Scientist: The target is the bacterial NADPH-dependent F420 reductase. The binder is an antibody Fv, with its heavy chain as HC and its light chain as LC, each numbered sequentially.
Target sequence: MRIGILGCGHIGKTLVRTLSAAGHEVKVANSRGPETIPSDVLSSGGRAVNVEEAVKDVEALILSIPLNRIPNVAPMIASVPSDTVIIDTSNYYPARDNKIDAIEAGKVESVWVSEQLSRPIAKA
Starting binder: VH: QVQLVQSGAEVKKPGSSVKVSCKASGYTLTNSFLNWVRQAPGQGLEWMGWIISELGVAYYNPKFKGRVTITADKSTSTAYMELSSLRSEDTAVYYCARYSSRSKDRYWGQGTTVTVSS VL: DIVMTQSPDSLAVSLGERATINCRSSQSLSNPKIAPSIEWYQQKPGQPPKLLIYKVSNRYSGVPDRFSGSGSGTDFTLTISSLQAEDVAVYYCFHIFGSLYTFGGGTKVEIK

This is the structural model for those sequences.
């Protein structure tokens, strides 16, 4: 599969390694630029790219960023084709990350993410 | 040559569960989305859900929420669809189907007839 | 939830005449930056469906030129420009929107 990954934390790094080792075509991006992604993350394959390239021409796009950062990437995801599946692996950690008022008021996390991205998403 | 081979026909009682298998050969199950689609006698096609077996990630048609579970075993290249709390209206042919990302090919299993009757 | 409504439910067309099948989504699929993801399938009795058209208007490999797809927004069309005997089947539109997929109700095409 052609796979894009946004975020290169612990989960994102593991996904790059395992999916690349399985023979998938993997592109990974973070907010700081491709040069900041350690070379050992790519040891099983994959390419470090910018966000625009990571979301381009992929069958699945995996979000592995803090949940409160989803609005920041939403503009770049708005142009992703309707037949690309978006998979959210993000966890809500308000003590570490900023609170999200709608979720604090009772909104389900996956519904909130789907609203920010204006499309259905799969939760991992 | 890519093939999807499904398990045999089943007759079930209302309230029970059915688990249909779909074995892939000629390619790795992990290269695409595997879909489950059903068709009741004389009725249209109805999408039930998909799985990405590499990630263990599944998505379901909300119509079946709570009754359908789609899983995959990568070591045997086999996907499964389990439908619980069966009713007579669940009588249908159940298909697995996959999408090839490069060739746009669609591969369909032969179908599995599930009959729910008392 | 997205509902895909097909019309007509059945259609009788003379050999060599044009057959037109419509599909309407309950939500707009037009985005200036996003191509709609509508597929068309043909199904004959006792067989699984076969892909005809993907991404609104692209013919799948081996599909005759008499099959064409078009549409935008909420309205999509499959056209068979000159109906042949082998085209007698049920036709389905299929909508792909991110993780959510939906079939239309189907249109039975018969020879008049």
């Amino acid at each position: 599969m052609r796979i894009g990954i946004l975020g290169c934390g612990h989960i994102g790094k593991t996904l790059v390694r395992t999916l690349s080792a399985a023979g998938h075509e993997v592109k990974v991006a973070n907010s700081r630029g491709p040069e900041t992604i350690p070379s050992d993350v790519l040891s099983s394959g994959g390419r470090a790219v910018n966000v625009e390239e990571a979301v381009k021409d992929v069958e699945a796009l995996i979000l592995s960023i803090p949940l409160n950062r989803i609005p920041n990437v939403a503009p770049m995801i708005a142009s992703v084709p309707s037949d690309t599946v978006i998979i959210d692996t993000s966890n809500y950690y308000p003590a570490r990350d900023n609170k999200i008022d709608a979720i604090e008021a009772g909104k389900v996390e996956s519904v909130w993410v789907s609203e920010q991205l204006s499309r259905p998403i799969a939760k991992a | 040559q890519v093939q999807l081979v499904q398990s045999g026909a089943e007759v079930k009682k209302p309230g029970s569960s059915v688990k249909v298998s779909c074995k892939a050969s000629g390619y790795t199950l992990t290269n695409s989305f595997l879909n489950w689609v059903r068709q009741a006698p004389g009725q249209g096609l109805e999408w039930m859900g998909w799985i990405i077996s590499e990630l263990g990630v599944a998505y379901y048609n909300p119509k079946f929420k709570g009754r359908v579970t789609i899983t995959a075993d990568k070591s045997t290249s086999t996907a499964y669809m389990e439908l619980s709390s069966l009713r007579s209206e669940d009588t249908a042919v159940y298909y697995c189907a996959r999408y090839s990302s490069r060739s746009k090919d669609r591969y369909w299993g032969q179908g599995t007839t599930v009959t729910v009757s008392s | 939830d997205i509902v895909m409504t097909q019309s007509p439910d059945s259609l009788a067309v003379s050999l060599g005449e044009r057959a037109t099948i419509n599909c309407r989504s309950s939500q707009s699929l037009s985005n200036p930056k996003i191509a709609p993801s509508i597929e068309w399938y043909q199904q004959k009795p006792g067989q699984p469906p076969k892909l005809l058209i993907y991404k609104v208007s692209n013919r799948y490999s081996g599909v005759p030129d008499r099959f064409s797809g078009s549409g935008s927004g909420t309205d999509f069309t499959l056209t068979i420009s000159s109906l042949q005997a082998e085209d007698v089947a049920v036709y389905y539109c299929f909508h792909i929107f991110g993780s959510l997929y939906t079939f239309g109700g189907g249109t039975k095409v018969e020879i008049k």

Colleague: Every structure here is computed, and every outcome is a modelled shift in binding that no experiment has measured.

Scientist: I'm planning to introduce HC S101R, in CDR-H3. What happens to predicted binding?

Colleague: Predicted binding stays put, so the start remains the running best. Ser101 hydrogen-bonds to the target's Glu59 and rests against it. In the mutant, Arg101 turns to Asp83 instead, contacting it and hydrogen-bonding to its backbone through the side chain. One polar contact replaces another, which may be why the model sees little difference.

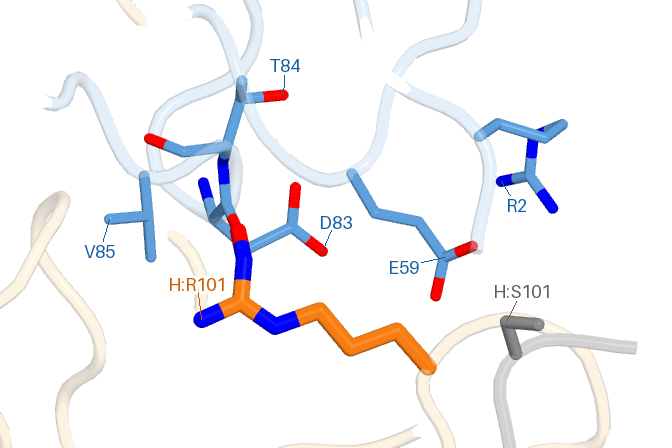
Close-up of HC S101R, with the old side chain in gray, the new one in orange and target residues, including Glu59 and Asp83, in blue. These views use one predicted model apiece and draw its polar contacts as dashes; the discussion ignores those that don't recur across predictions.

Scientist: Is LC I96R, in CDR-L3, expected to be affinity-enhancing or affinity-reducing?

Colleague: Expected to be enhancing, and the substitution is carried forward in the running best. Ile96 lies against the target's Asp83, an apolar side chain beside an acid. Arg96 stays against Asp83 and adds a salt bridge. Nearby, LC Leu29 now touches Ser82, and the side chain of LC Ser99 hydrogen-bonds to the backbone of Pro120 and Ile121. The likeliest reason for the gain is charge: a basic side chain suits an acidic neighbour.

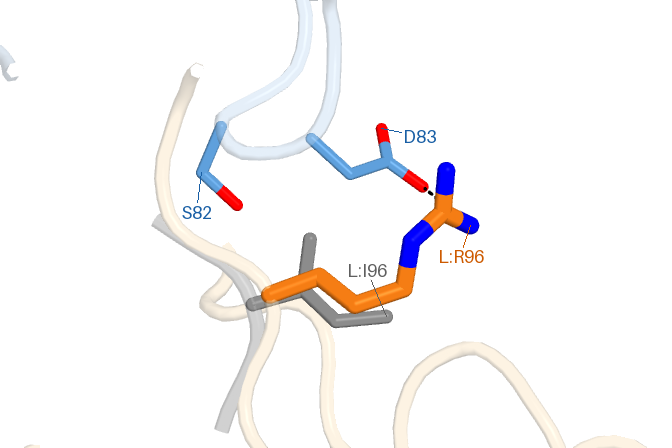
Close-up of LC I96R beside the target's Ser82 and Asp83.

Scientist: Would LC I34Y, in CDR-L1, be considered an affinity-maturing change?

Colleague: No, it erodes predicted affinity, and the running best stands. Ile34 contacts the target's Ser79 and Ser82. Tyr34 reaches Ser79, Val80 and Pro81, so the residue itself still has plenty to touch. Its neighbours fare less well: LC Asn31 loses its side-chain hydrogen bond to the backbone of Ala78, LC Ala35 loses its backbone hydrogen bond to Ser82, and LC Leu29 comes away from Ser82. HC Arg102 also ends up near Arg2, a like charge. The larger aromatic ring probably doesn't make up for the lost polar contacts.

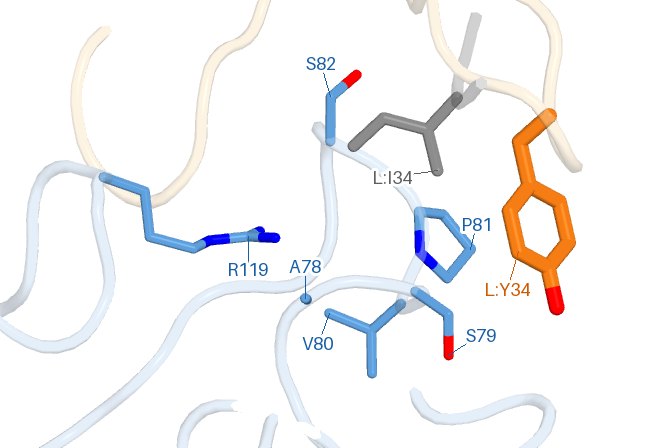
Close-up of LC I34Y with target residues including Ser79, Val80, Pro81 and Ser82.

Scientist: I wonder if you could help me understand the effect of LC N31H, also in CDR-L1, on how well the binder is predicted to recognise the target.

Colleague: Predicted recognition suffers, so Asn31 stays in the running best. Its side chain hydrogen-bonds to the backbone of the target's Ala78. His31 makes only glancing contact with Ala78 and Ser79. Around it, LC Ala35 loses its backbone hydrogen bond to Ser82, and LC Leu29 and LC Ile34 both lose touch with that serine. Both side chains are polar, but in this mutant the histidine doesn't recover the hydrogen bond, which plausibly accounts for the drop.

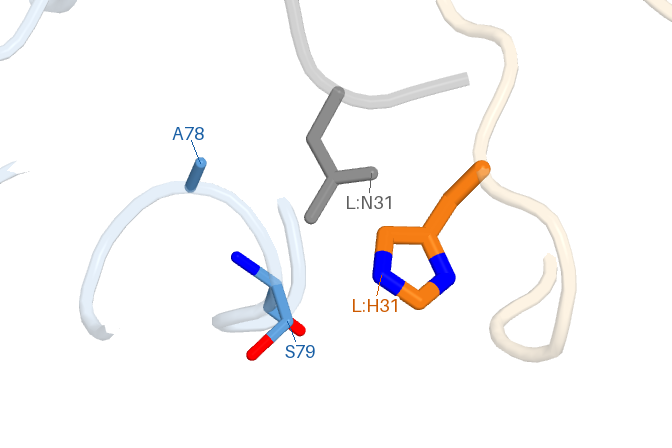
Close-up of LC N31H near the target's Ala78 and Ser79, with the old binder laid onto the new pose.

Scientist: Could you be kind and say whether, after LC R96L, the binder is predicted to attach to the target better than before?

Colleague: No, it is predicted to attach less well, and Arg96 is kept. Arg96 contacts the target's Asp83 and forms a salt bridge with it. Leu96 still lies against Asp83 and even gains a backbone hydrogen bond to Ser82, but the salt bridge is gone. Together with the earlier I96R mutant, this suggests that charge matters here more than simple contact: both apolar residues tried at this position rank below arginine.

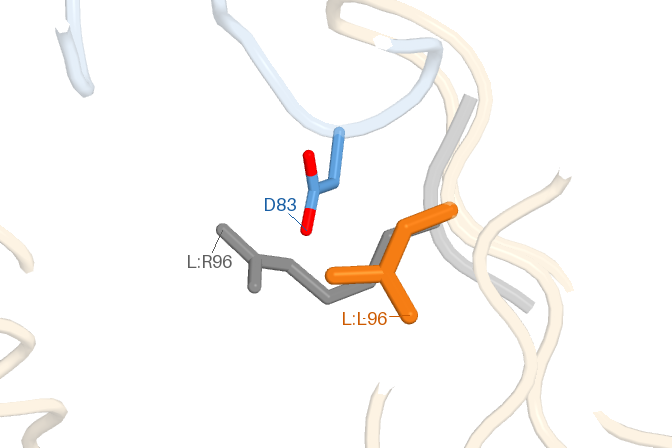
Close-up of LC R96L beside the target's Asp83.

Scientist: Estimate whether a triple mutant, HC L55F in CDR-H2, HC R102G in CDR-H3 and LC G98R in CDR-L3, improves, impairs or maintains binding.

Colleague: It likely impairs binding, by a large margin in the predictions, and none of the three is carried forward. In the running best, HC Leu55 packs against the target's Leu19 and Ile62, HC Arg102 only grazes Gly23, and LC Gly98 shares a backbone-to-backbone hydrogen bond with Ser82. For the mutant, the model can't settle on a trustworthy placement, so there are no new contacts to interpret. Putting a bulky, charged arginine where a glycine sits tight against the target may be part of the trouble, but the three substitutions can't be separated.

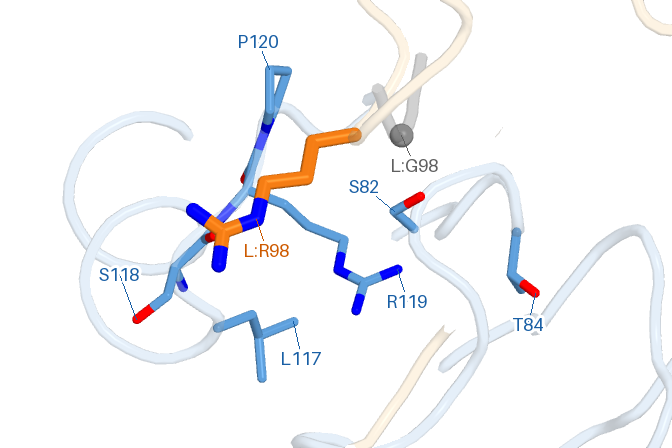
Close-up of LC G98R from the triple mutant, laid onto the earlier design's pose, with target residues including Ser82, Arg119 and Pro120.

Scientist: I'm planning to introduce HC T28S in CDR-H1, HC I52F in CDR-H2 and LC I34Y in CDR-L1 together. What happens to predicted binding?

Colleague: Predicted binding increases, and all three substitutions enter the running best. HC Ile52 touches the target's Met1, while Phe52 covers both Met1 and His24. HC Glu54 gains a hydrogen bond to His24. HC residue 28 has no steady target contact as either threonine or serine. LC Tyr34 again sits on Ser79, Val80 and Pro81, with the same neighbouring losses as when it was tried alone, though LC Lys33 now touches Ser79.

Scientist: So which substitution helps?

Colleague: That isn't isolated. I34Y alone was predicted to be unfavourable, so the gain probably depends on the heavy-chain changes or on the combination. The wider aromatic surface of Phe52 is a plausible contributor, no more than that.

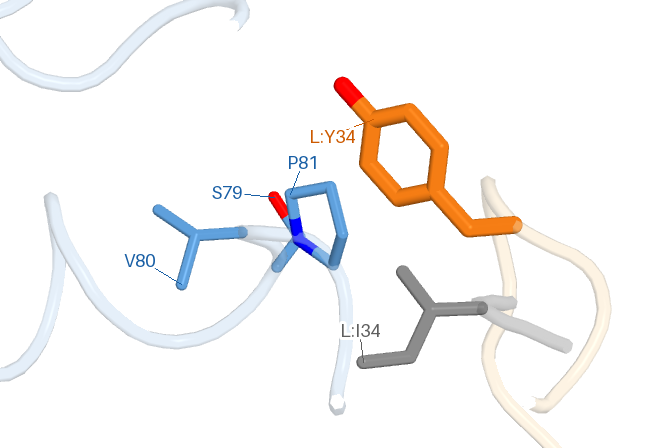
Close-up of LC I34Y from the triple mutant at the target's Ser79, Val80 and Pro81, with the old binder laid onto the new pose.

Scientist: Is LC F97W, in CDR-L3, expected to be affinity-enhancing or affinity-reducing?

Colleague: Expected to be neither, so Phe97 stays in the running best. Phe97 packs against the target's Arg119 and Pro120, and Trp97 packs against the same pair. The only other change listed is that LC Tyr34 loses contact with Ser79. Swapping one large aromatic side chain for another probably preserves what this spot offers.

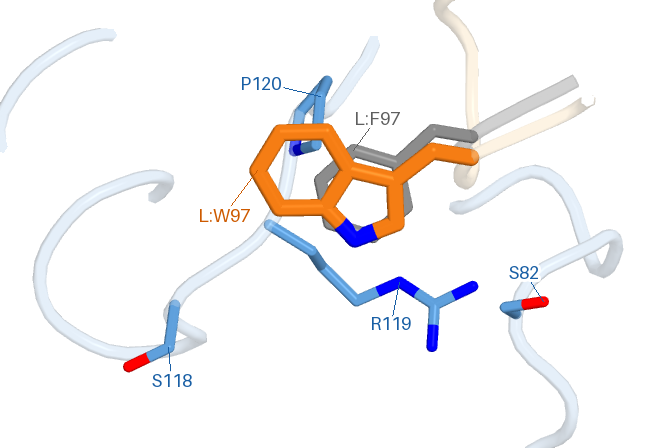
Close-up of LC F97W with target residues including Arg119 and Pro120.

Scientist: Would LC N31H, now tried beside Tyr34, be considered an affinity-maturing change?

Colleague: No, predicted affinity stays flat, and Asn31 remains. The background has changed: Asn31 now only brushes the target's Ser79 and Val80, having already lost its hydrogen bond to Ala78. His31 makes a side-chain hydrogen bond to the backbone of Ala78. HC Phe52 also reaches Ile87 and LC Phe97 touches Ser82, while LC Lys33 leaves Ser79. On paper that looks like a net gain in contacts, and they don't explain why the ranking fails to move. The safer lesson is that the effect of this substitution depends on its neighbours.

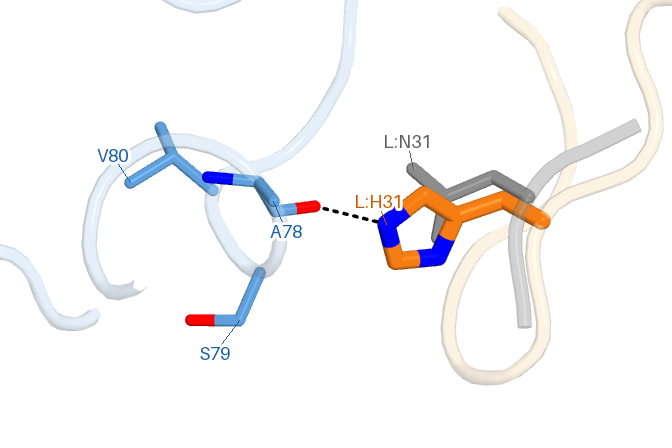
Close-up of LC N31H near the target's Ala78, Ser79 and Val80.

Scientist: I wonder if you could help me understand the effect of LC Y34N and S37A, both in CDR-L1, with LC S99R in CDR-L3, on how well the binder is predicted to recognise the target.

Colleague: Predicted recognition suffers badly, and the running best is unchanged. Tyr34 packs on the target's Ser79, Val80 and Pro81; Asn34 keeps Pro81 and adds a side-chain hydrogen bond to the backbone of Ser79. Residue 37 touches Asp83 as serine or alanine. Ser99 contacts Pro120 and Ile121, and its side chain hydrogen-bonds to the backbone of Ala122; Arg99 hydrogen-bonds to the backbone of Ile121 instead.

The heavy chain shifts too. Trp50 loses Ala122, Val57 loses Ile87 and Tyr59 loses Ile121, while Phe52 and Leu55 gain Ile87 and Ser100 hydrogen-bonds to Glu59. A long, charged arginine in place of a small serine may disturb the packing around Ile121, but the mutant doesn't show which substitution is responsible.

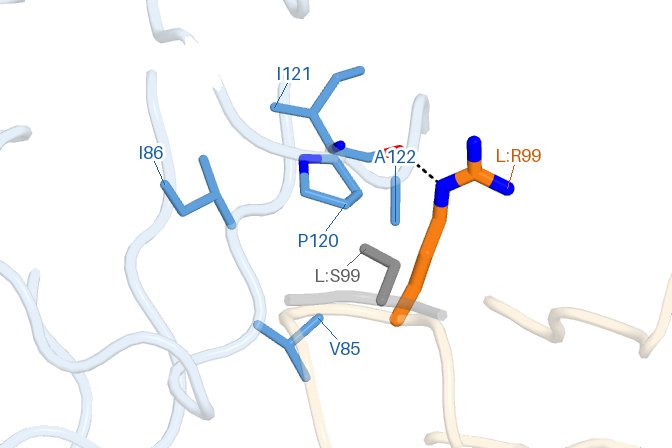
Close-up of LC S99R from the triple mutant with target residues including Pro120, Ile121 and Ala122.

Scientist: Could you be kind and say whether, after HC S101P in CDR-H3, the binder is predicted to attach to the target better than before?

Colleague: No, about as before, and Ser101 stays. Ser101 hydrogen-bonds to the target's Glu59; Pro101 gives up that bond but still packs against the same residue. LC Phe97 also picks up contact with Ser82. Serine, arginine and proline have all ranked alike here, so the hydrogen bond to Glu59 probably contributes little in the model.

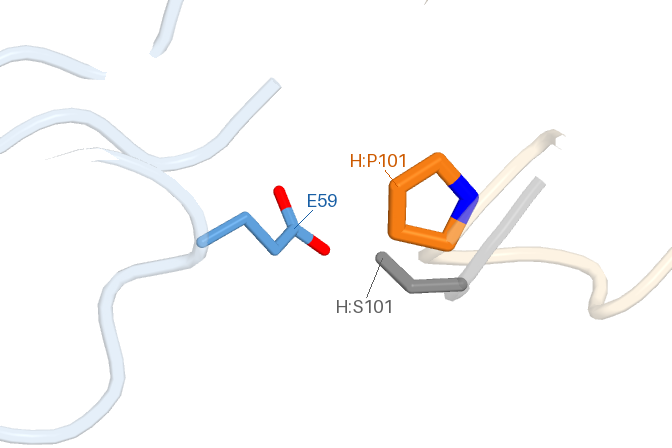
Close-up of HC S101P beside the target's Glu59.

Scientist: Estimate whether HC E54V, in CDR-H2, improves, impairs or maintains binding.

Colleague: It likely improves binding, and Val54 joins the running best. Glu54 touches the target's Leu19 and His24 and hydrogen-bonds to His24. Val54 drops the histidine and keeps Leu19. Next to it, HC Phe52 gains Ile3, Leu19 and Ile87, while LC Tyr34 loses Ser79. An apolar side chain probably suits this greasy patch better than a charged one, even at the cost of a hydrogen bond.

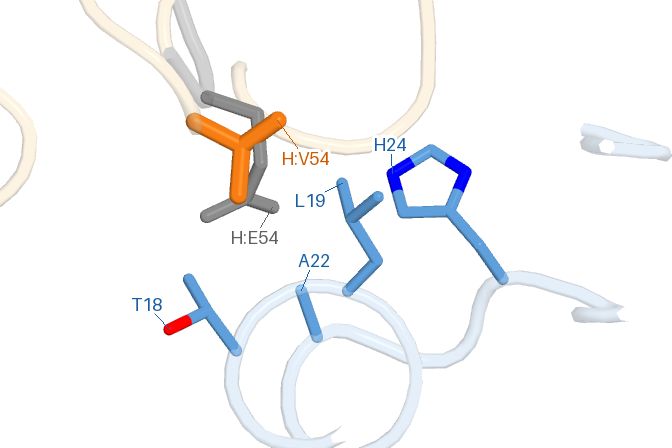
Close-up of HC E54V with target residues including Leu19 and His24.

Scientist: I'm planning to introduce HC F33S, in CDR-H1. What happens to predicted binding?

Colleague: Predicted binding decreases, and by a lot, so Phe33 stays. Phe33 packs against the target's Met1 and Val85. Ser33 scarcely meets Met1 and misses Val85. The loss spreads: HC Phe52 leaves Leu19, HC Leu55 leaves Leu15, and LC Ser99 loses its backbone-to-backbone hydrogen bond with Pro120. A small polar side chain probably can't fill the apolar space that the phenylalanine occupies.

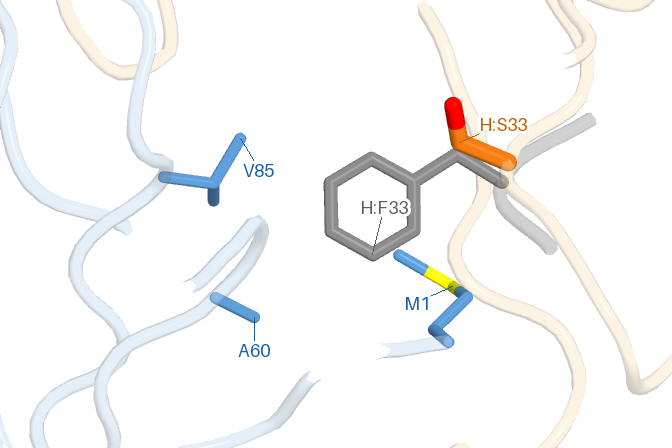
Close-up of HC F33S with the target's Met1, Ala60 and Val85.

Scientist: Is LC L100S, in CDR-L3, expected to be affinity-enhancing or affinity-reducing?

Colleague: Expected to be neither, so Leu100 is retained. Leu100 packs against the target's Pro120, and so does Ser100. HC Ser101 loses contact with Glu59, which seems to matter little, as in the earlier mutants there. Leucine's extra apolar bulk probably adds little at this spot.

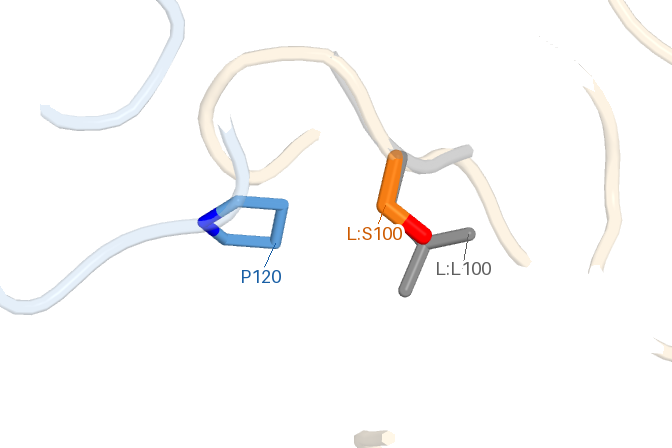
Close-up of LC L100S beside the target's Pro120.

Scientist: Where does that leave the overall best?

Colleague: It is the running best with HC T28S, I52F and E54V and LC I34Y and I96R. It is predicted to bind far better than the start, with a confidently modelled interface.
Final binder: VH: QVQLVQSGAEVKKPGSSVKVSCKASGYSLTNSFLNWVRQAPGQGLEWMGWIFSVLGVAYYNPKFKGRVTITADKSTSTAYMELSSLRSEDTAVYYCARYSSRSKDRYWGQGTTVTVSS VL: DIVMTQSPDSLAVSLGERATINCRSSQSLSNPKYAPSIEWYQQKPGQPPKLLIYKVSNRYSGVPDRFSGSGSGTDFTLTISSLQAEDVAVYYCFHRFGSLYTFGGGTKVEIK

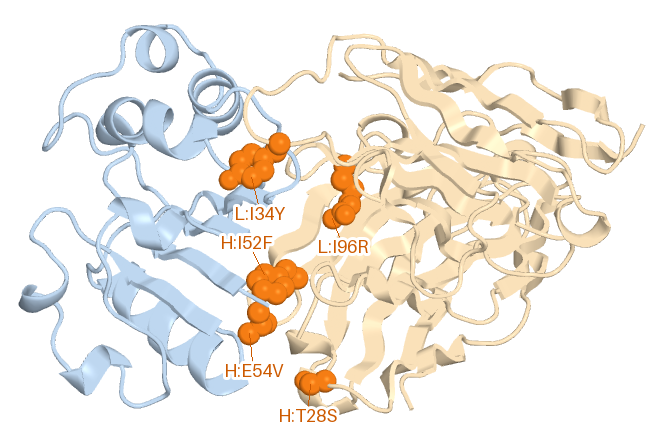
The whole final complex, with the target in pale blue, the binder in pale orange and the side chains that differ from the start as orange spheres.

Scientist: What does this target want from a binder?

Colleague: The predictions favor an apolar heavy-chain face. Position 33 wants a large aromatic side chain against Met1 and Val85, and serine there is costly. Position 54 favors valine over glutamate beside Leu19. Phenylalanine at 52 fits the same patch, touching Met1, Ile3, Leu19, His24 and Ile87, though it was only tried alongside other substitutions.

On the light chain, position 96 wants a positive charge for Asp83; isoleucine and leucine both rank lower. Position 97 accepts phenylalanine or tryptophan against Arg119 and Pro120.

Some positions are forgiving: HC 101 takes serine, arginine or proline, and LC 100 takes leucine or serine. LC 31 and 34 depend on their surroundings, so they are best judged together with their neighbours.

As for what to avoid, the clearest cases are losing the aromatic at HC 33 or the charge at LC 96. Be wary, too, of arginine at LC 98 or 99, where the backbone runs close to Ser82 and Pro120. Both appeared only in triple mutants that were predicted to do far worse, so that remains a caution rather than a rule.